A binder for this site on a DM2 domain-containing protein from Pseudomonadota faced a mixed chemical problem. The largely helical surface set aromatic and aliphatic side chains among lysines and arginines, and covering the greasy groups meant also accommodating charges that prefer water.

Target sequence: MSRSREERGEEETRKAEAKVKKTGKPAGGARGGITAPVQPSEDLASIVGSDRLPRSEVVKKVWDYIKKNDLQNPKDRREILADDNLRKVFGTKKVTMFEMNKHLSRHLAA

Starting nanobody (VHH): EVQLVESGGRLVRTGGSLRLSCAASGSTSDISVVGWFRQAPGKEREVVALINLDVDMTWHADFVKGRFTISRDNAKNTVYLQMNSLKPEDTAVYYCAANLILSPLRYWGQGTQVTVSS

Co-folded model of the target and the binder:
């Protein structure tokens, strides 16, 4: 794996932390962590609901949806085969579970 | 940030067993998916097994299915790869990698060498 992927990843983490500090969230809170509440976009809300919820609950509800609708590729269960609802969120027919977090993050606001 | 340190790689005989450890430190509560990868000399790195910590779901590549098992110990922030019925073709440097929740970031360990003698 090239060094550039690791360096890019660290830069993106730093930017996310700076953004959280800029918003003035509680100092002791889980800024950017799994308990921090987020607002889903309209497209994501069709899957996880429109209320603000913890990041961990977003991921859990998306996975509940994927399992309930049998959206994992039977030939490669790492891959999610998006239905019409998930396509609005992913912007593509197919994502891996690694890529899913990136797509979901675009549909969430702190 | 997350730091990953692999350990447990060593020389074992064909048919033997070995457990690799991937110890995580730093912002470990943000870790979402952990994977084991391997790279043999002259070959591309390939994924061996994954664990999705968000929903406790695992996946194993067909070439290791039934022989390797990924697992975790949350109390120690450690993910394991139990390797049974080892074959010479399992010889490789094994890496763990972690993706953070709702992030494109992936962090890699330094690798640990596994050598299976005939």
């Amino acid at each position: 794996m090239s060094r550039s992927r690791e360096e890019r990843g660290e830069e993106e983490t730093r930017k996310a932390e700076a953004k959280v500090k800029k918003t003035g969230k509680p100092a002791g809170g889980a800024r950017g962590g799994i308990t921090a509440p987020v607002q889903p976009s309209e497209d994501l809300a069709s899957i996880v609901g429109s209320d603000r919820l913890p990041r961990s609950e977003v991921v859990k509800k998306v996975w509940d949806y994927i399992k309930k609708n049998d959206l994992q590729n039977p030939k490669d269960r790492r891959e999610i085969l998006a239905d019409d609802n998930l396509r609005k969120v992913f912007g593509t027919k197919k994502v891996t579970m690694f890529e899913m977090n990136k797509h979901l993050s675009r549909h969430l606001a702190a | 940030e997350v730091q990953l340190v692999e350990s447990g790689g060593r020389l074992v005989r064909t048919g033997g067993s070995l457990r690799l450890s991937c110890a995580a430190s730093g912002s470990t509560s943000d870790i979402s998916v952990v994977g084991w990868f391997r790279q043999a000399p002259g070959k591309e790195r390939e994924v061996v097994a994954l664990i999705n910590l968000d929903v406790d779901m695992t996946w194993h590549a067909d070439f290791v299915k039934g022989r390797f098992t990924i697992s975790r110990d949350n109390a120690k922030n450690t993910v394991y790869l139990q390797m049974n019925s080892l074959k010479p073709e399992d010889t490789a440097v094994y890496y763990c990698a972690a993706n953070l929740i709702l992030s494109p970031l992936r962090y890699w360990g330094q690798g640990t060498q596994v050598t299976v003698s005939s």

Residues are numbered sequentially along each chain, without an antibody numbering scheme. All structures and binding effects described here were computed, and none was measured in a laboratory.

In the starting model, the binder's CDR3 loop placed Ile101 and Leu102 against target Arg55 and Val59. Several binder side chains surrounded target Phe98, while CDR2 reached target Trp63 and Met97. Each round modified the best design so far.

Round 1 introduced Ser32Asp/Leu102Ile, and the design ranked lower. Binder Ser32 had hydrogen-bonded to target Asn101, while Leu102 had nestled among target Arg55, Val59, Leu104 and Leu108. The variant could not be placed reliably, so its contacts were unknown. Branching closer to the backbone may have spoiled the fit at 102, or the new charge at 32 may have been costly.

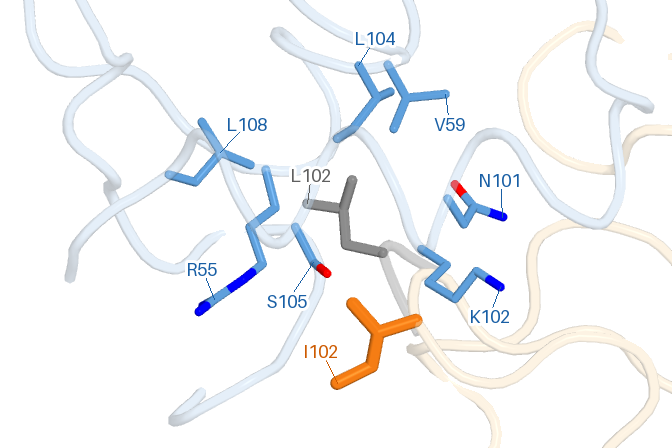
Leu102Ile is overlaid on the earlier pose, with the old side chain gray, the new one orange, and target residues including Arg55, Val59, Leu104 and Leu108 blue. The close-ups each come from a single predicted structure, whose polar contacts are dashed; the discussion ignores those that don't recur across predictions.

With Met57Thr/Ile101Ser in round 2, predicted affinity decreased. Binder Met57 had rested against target Trp63 and Gln72, and Ile101 against target Ile34, Arg55, Ser56 and Val59. Both replacements were smaller and more polar, which suggested lost nonpolar packing, although no dependable model of the complex emerged to confirm it.

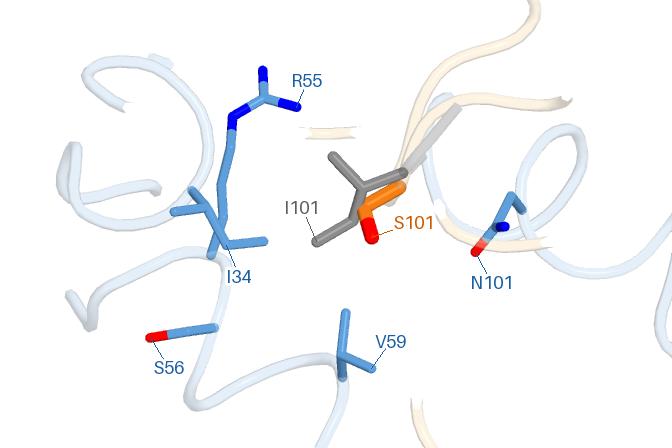
Ile101Ser is shown with target Ile34, Arg55, Ser56, Val59 and Asn101.

Ser29Arg/Ser103Asp, in round 3, was predicted to be tolerated, with no real change in rank. Binder position 29 only grazed target Ile34 before and after, and position 103 stayed at the fringe of target Asn101. The binder shifted and its Trp59 left target Arg77. The new charges probably remained in water, doing little either way, and the starting design was retained.

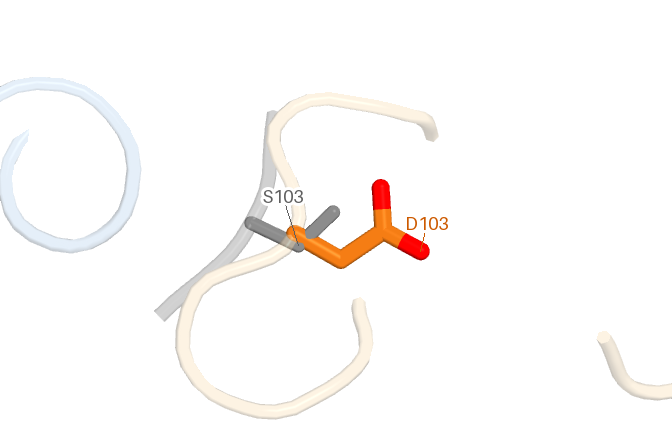
Ser103Asp is shown with the old binder overlaid on the new pose and no target residue near enough to draw.

Round 4 tried Leu100Ser/Leu105Tyr, and computed binding went down. Binder Leu100 had only brushed target Asn101, and Leu105 had no lasting partner. With no trustworthy pose for the variant, the contacts did not explain the decline.

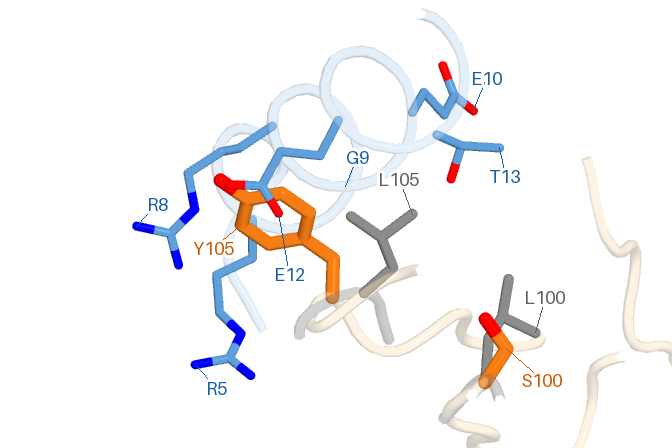
Leu100Ser/Leu105Tyr is overlaid on the earlier pose, with target Arg5, Arg8, Gly9, Glu10, Glu12 and Thr13.

In round 5, Val55Ile/Tyr107His ranked higher. Binder Val55 had touched target Trp63, and isoleucine, one carbon larger, kept that contact while also reaching target Lys67. Position 107 made no steady contact in either form. As the pose adjusted, binder Met57 left target Trp63 and binder Trp59 left target Arg77. The longer reach at 55 was a plausible cause, though the replacements were not tested separately. Both were carried forward.

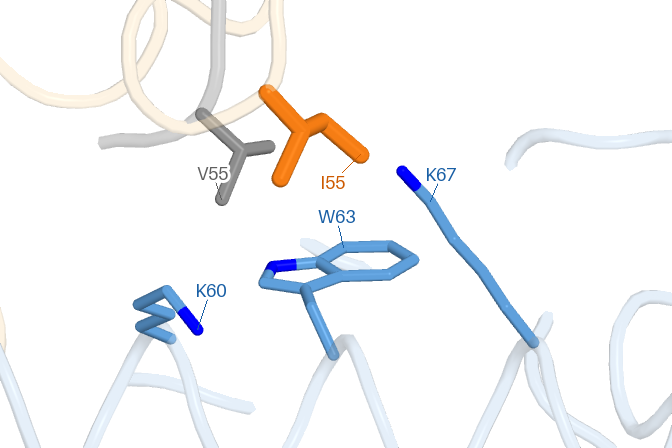
Val55Ile is shown beside target Lys60, Trp63 and Lys67.

Round 6 added Leu105Ser/Arg106Val, and predicted affinity increased greatly. Binder Val106 lay against target Phe98, as the arginine had, while position 105 still lacked a steady partner. In the shifted pose, binder Asn99 traded packing against target Phe98 for a hydrogen bond to target Asn101. Binder Leu50 and Ile101 lost contact with target Phe98 and Ser56, respectively. A compact nonpolar group may have suited the aromatic ring better, and shedding a positive charge may have helped near so basic a site, but Ser105 could also have contributed. This became the best design so far.

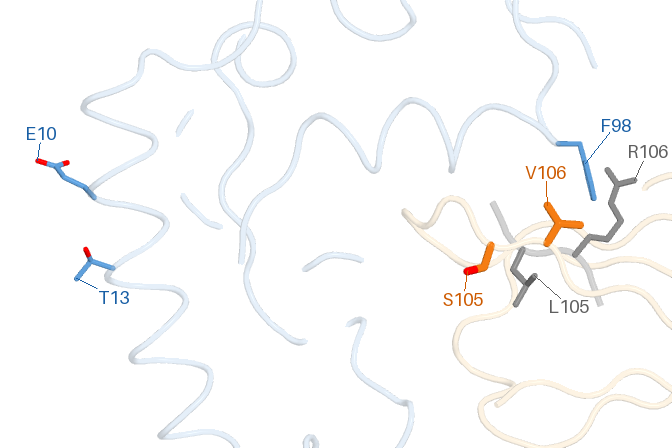
Leu105Ser/Arg106Val appears with target Glu10, Thr13 and Phe98.

The round 7 variant, Met57Gln/Ile101Tyr, was expected to be a weaker binder. Binder Met57, by then against target Arg77 and Met97, gave way to a glutamine that hydrogen-bonded to target Gln72. Tyr101 kept the isoleucine's packing partners and added target Ser56, but lost the backbone hydrogen bond to target Arg55. The bulky ring may have displaced the loop's backbone, a reminder that touching more residues need not mean fitting better.

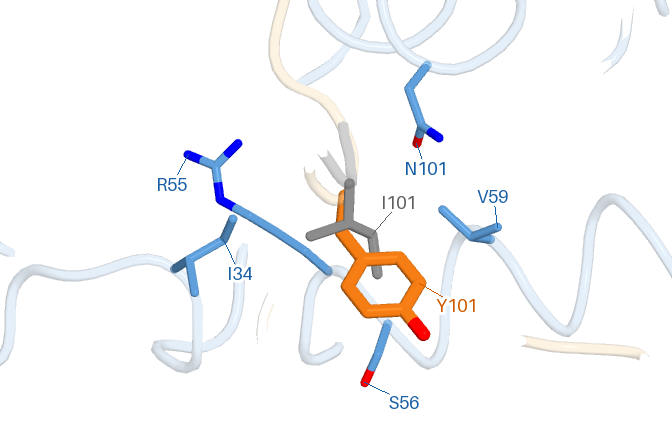
Ile101Tyr is shown among target Ile34, Arg55, Ser56, Val59 and Asn101.

Ser103Glu/Val106Thr sent computed binding sharply down in round 8. Binder Thr106 still met target Phe98, whereas Glu103 lost the serine's faint contacts. Elsewhere, hydrogen bonds disappeared from binder Asn99 and the Leu102 backbone to target Asn101, and from the binder's Ile101 backbone to target Arg55. Either replacement may have unsettled CDR3, and renewed packing around target Phe98 apparently could not compensate.

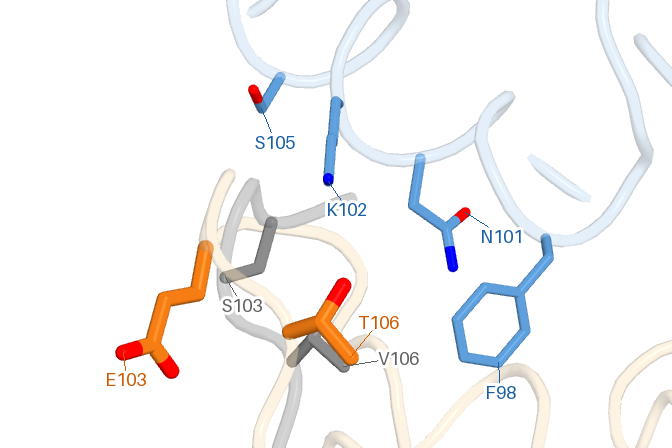
Ser103Glu/Val106Thr is drawn with target Phe98, Asn101, Lys102 and Ser105.

Round 9 brought Ser27Gly/Leu100Phe, and the rank was essentially unchanged. Binder position 27 remained marginal, but Phe100 leaned on target Arg31 and made a backbone hydrogen bond to target Asn101. Binder Asp30 also formed a salt bridge with that arginine. Meanwhile, binder Asn99 lost its bond to target Asn101, and binder Ile101 left target Ile34. Gains and losses seemed to cancel, and the pair was not kept.

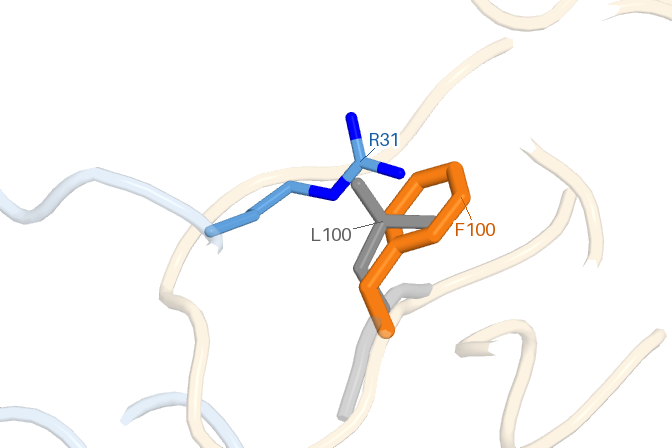
Leu100Phe is shown next to target Arg31.

In round 10, Asp30Ser/Ser103Val was predicted to be severely damaging. Binder Asp30 had only skimmed target Arg31, Gly33 and Ile34, and Ser103 had been equally peripheral, as were both replacements. Binder Phe37 lost its contact with target Phe98, although binder Leu100 and Pro104 gained contacts with target Asn101 and Lys102. These modest changes did not readily account for so large a drop.

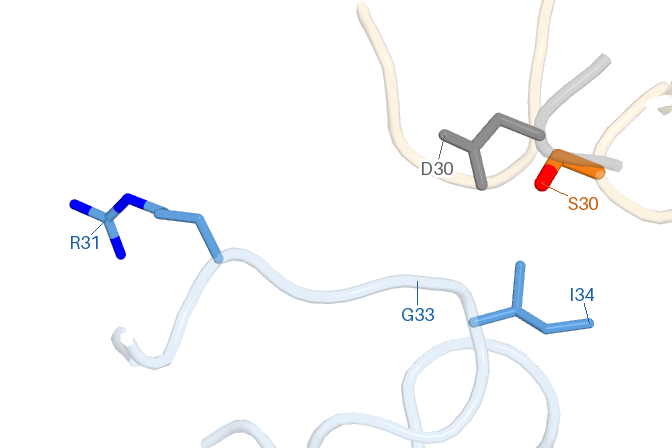
Asp30Ser appears with target Arg31, Gly33 and Ile34.

Ile101Thr/Leu102Thr ranked far lower in round 11. Binder Thr101 made only glancing contacts and lacked the backbone hydrogen bond to target Arg55. Thr102 still touched that arginine but gave up target Val58, Val59, Leu104 and Leu108, along with its backbone bond to target Asn101. The pose moved as well. Threonine was probably too short and polar to cover this hydrophobic patch.

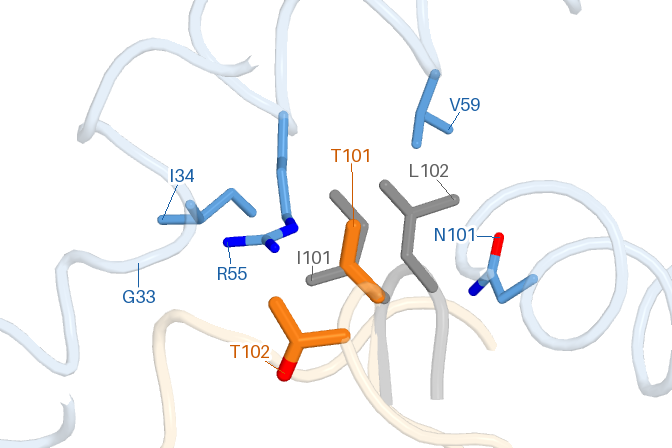
Ile101Thr/Leu102Thr is shown near target Ile34, Arg55, Val59 and Asn101, with the old binder overlaid on the new pose.

Round 12 tested Met57Glu/Asn99Thr, which was predicted to be advantageous. The binder repositioned, and its residue 57 exchanged packing against target Arg77 and Met97 for a salt bridge with target Lys67. Binder Asn99 had hydrogen-bonded to target Asn101 and the Phe98 backbone, whereas Thr99 packed against that phenylalanine. Pairing a carboxylate with a lysine and offering a methyl group to an aromatic residue both made chemical sense, though their shares could not be separated. The variant became the best design so far.

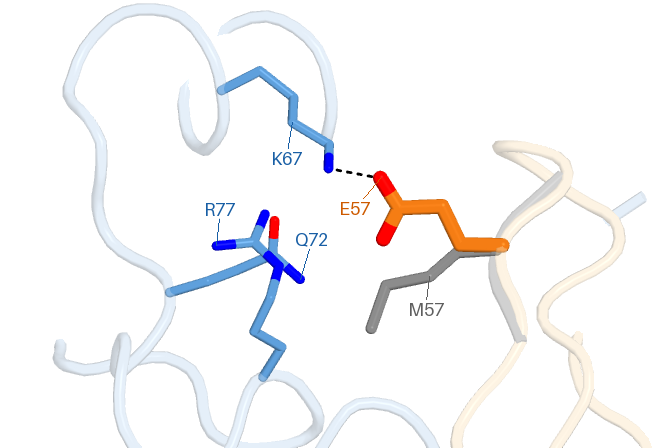
Met57Glu is shown with target Lys67, Gln72 and Arg77, the old binder superimposed on the new pose.

After Asp54Arg/Leu102Lys in round 13, predicted affinity decreased steeply. Binder Arg54 kept the aspartate's contact with target Val59. At binder position 102, lysine abandoned the leucine's hydrophobic patch and backbone hydrogen bond, lying instead against target Ile34 and Arg55. In the altered pose, binder Asp30 also lost a salt bridge it had acquired with target Arg55. The cost of burying a lysine, and added positive charge facing a basic surface, were both likely liabilities.

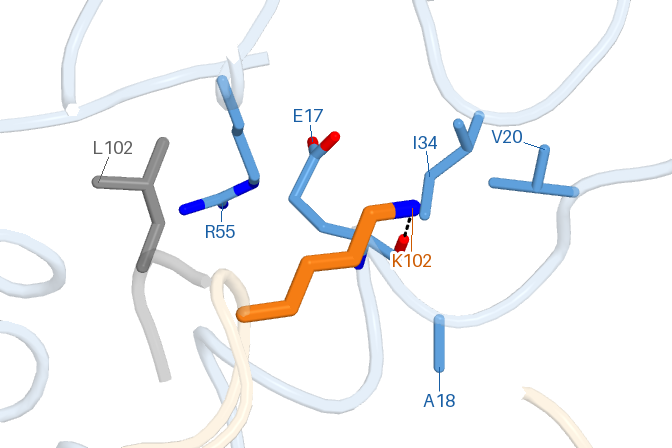
Leu102Lys is shown with target Glu17, Ala18, Val20, Ile34 and Arg55, the old binder overlaid on the new pose.

Leu50Trp/Ala97His lowered computed binding in round 14. Binder Trp50 retained target Arg78, Met97 and Phe98 and added Arg77, while His97 touched target Phe98 as alanine had. However, the binder moved, its Trp59 losing a hydrogen bond to target Asp76 and contact with target Arg78, and its Val106 leaving target Phe98. The larger side chains may have propped their neighbors away from the surface.

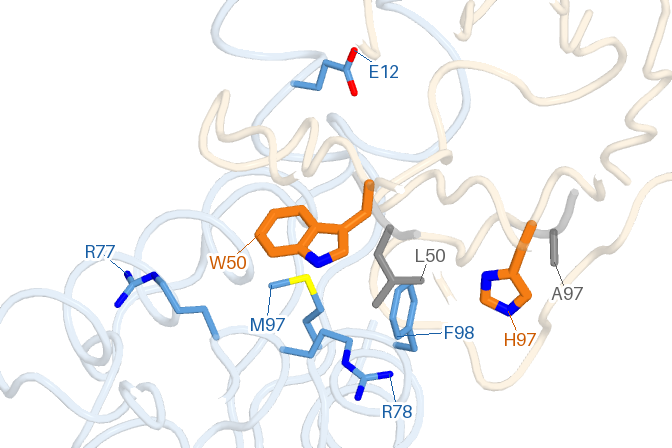
Leu50Trp/Ala97His is drawn with target Glu12, Arg77, Arg78, Met97 and Phe98.

Round 15 produced Val33Asp/Pro104Ser, expected to be a much weaker binder. Binder Asp33 stayed against target Phe98 and gained a hydrogen bond to target Asn101, while Ser104 kept the proline's contact with target Lys102. Yet the pose shifted, separating binder Asn52 from target Met97 and binder Leu102 from target Val58 and Val59. Stripping water from a carboxylate beside a phenyl ring may have cost more than the hydrogen bond repaid, and losing proline may have loosened CDR3.

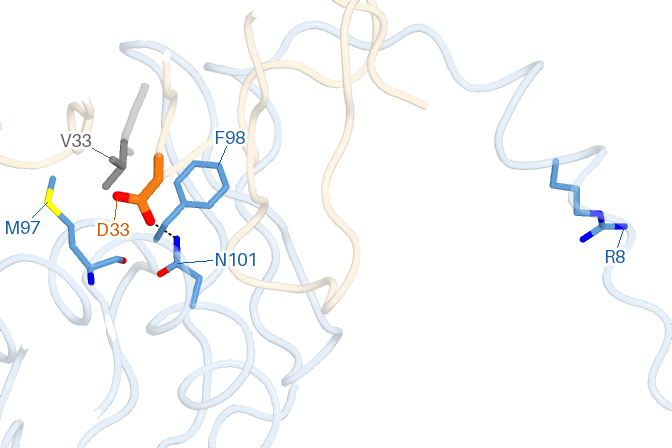
Val33Asp appears with target Arg8, Met97, Phe98 and Asn101.

Round 16 applied Asp30Ser/Ser103Val again, now to the round 12 design, and predicted affinity held about level. Binder Ser30 gave up the salt bridge to target Arg55, and Val103 remained peripheral. With a shift in pose, the backbone of binder Leu102 gained a hydrogen bond to that arginine, perhaps compensating. The pair was not kept, but its contrast with round 10 showed how much an outcome could depend on the surrounding sequence.

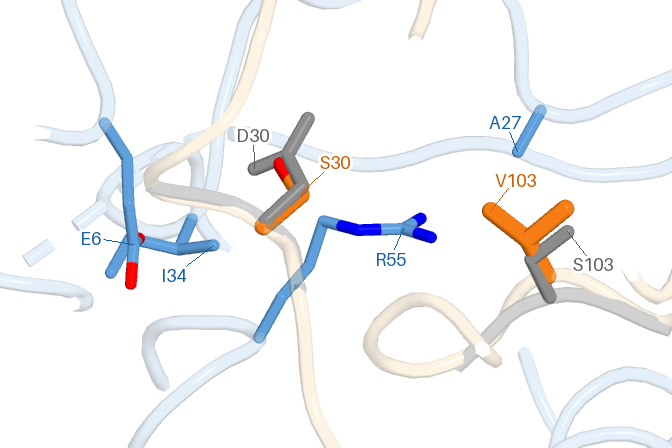
Asp30Ser/Ser103Val is shown with target Glu6, Ala27, Ile34 and Arg55, the old binder superimposed on the new pose.

The best design overall came from round 12 and carried Val55Ile/Met57Glu/Asn99Thr/Leu105Ser/Arg106Val/Tyr107His. It ranked far higher than the start, and its interface was modelled with confidence.

Final sequence: EVQLVESGGRLVRTGGSLRLSCAASGSTSDISVVGWFRQAPGKEREVVALINLDIDETWHADFVKGRFTISRDNAKNTVYLQMNSLKPEDTAVYYCAATLILSPSVHWGQGTQVTVSS

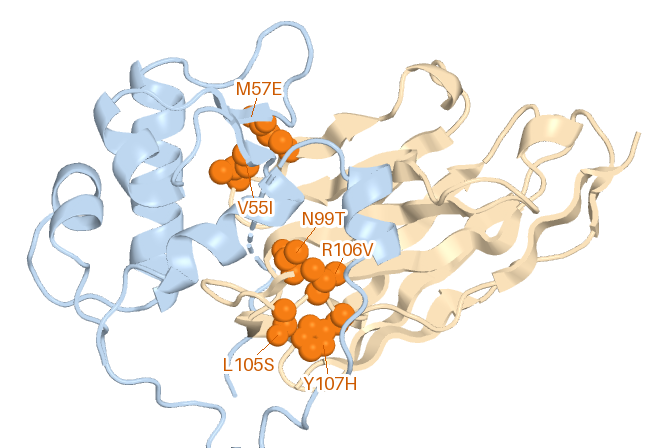
The whole final complex is shown with the target pale blue, the binder pale orange, and side chains that differ from the start as orange spheres.

For this target, the predictions favored aliphatic side chains at binder positions 101 and 102. Isoleucine lay against target Arg55, Ser56 and Val59, leucine reached target Val58, Val59, Leu104 and Leu108, and their backbones hydrogen-bonded to target Arg55 and Asn101. Around target Phe98 they favored a mostly nonpolar, closely fitted collar of binder Val33, Phe37, Leu50, Ala97, Thr99 and Val106. In CDR2, the preferred design set binder Ile55 against target Trp63, an acidic Glu57 opposite target Lys67, and Trp59 alongside target Asp76 and Arg78.

The predictions argued against polar, charged or reshaped side chains at binder positions 101 and 102, against charge or much added bulk around target Phe98, and against changes that cost CDR3 its backbone hydrogen bonds. Because every replacement was tested with a partner, these preferences were better supported as a pattern than as rules for single residues.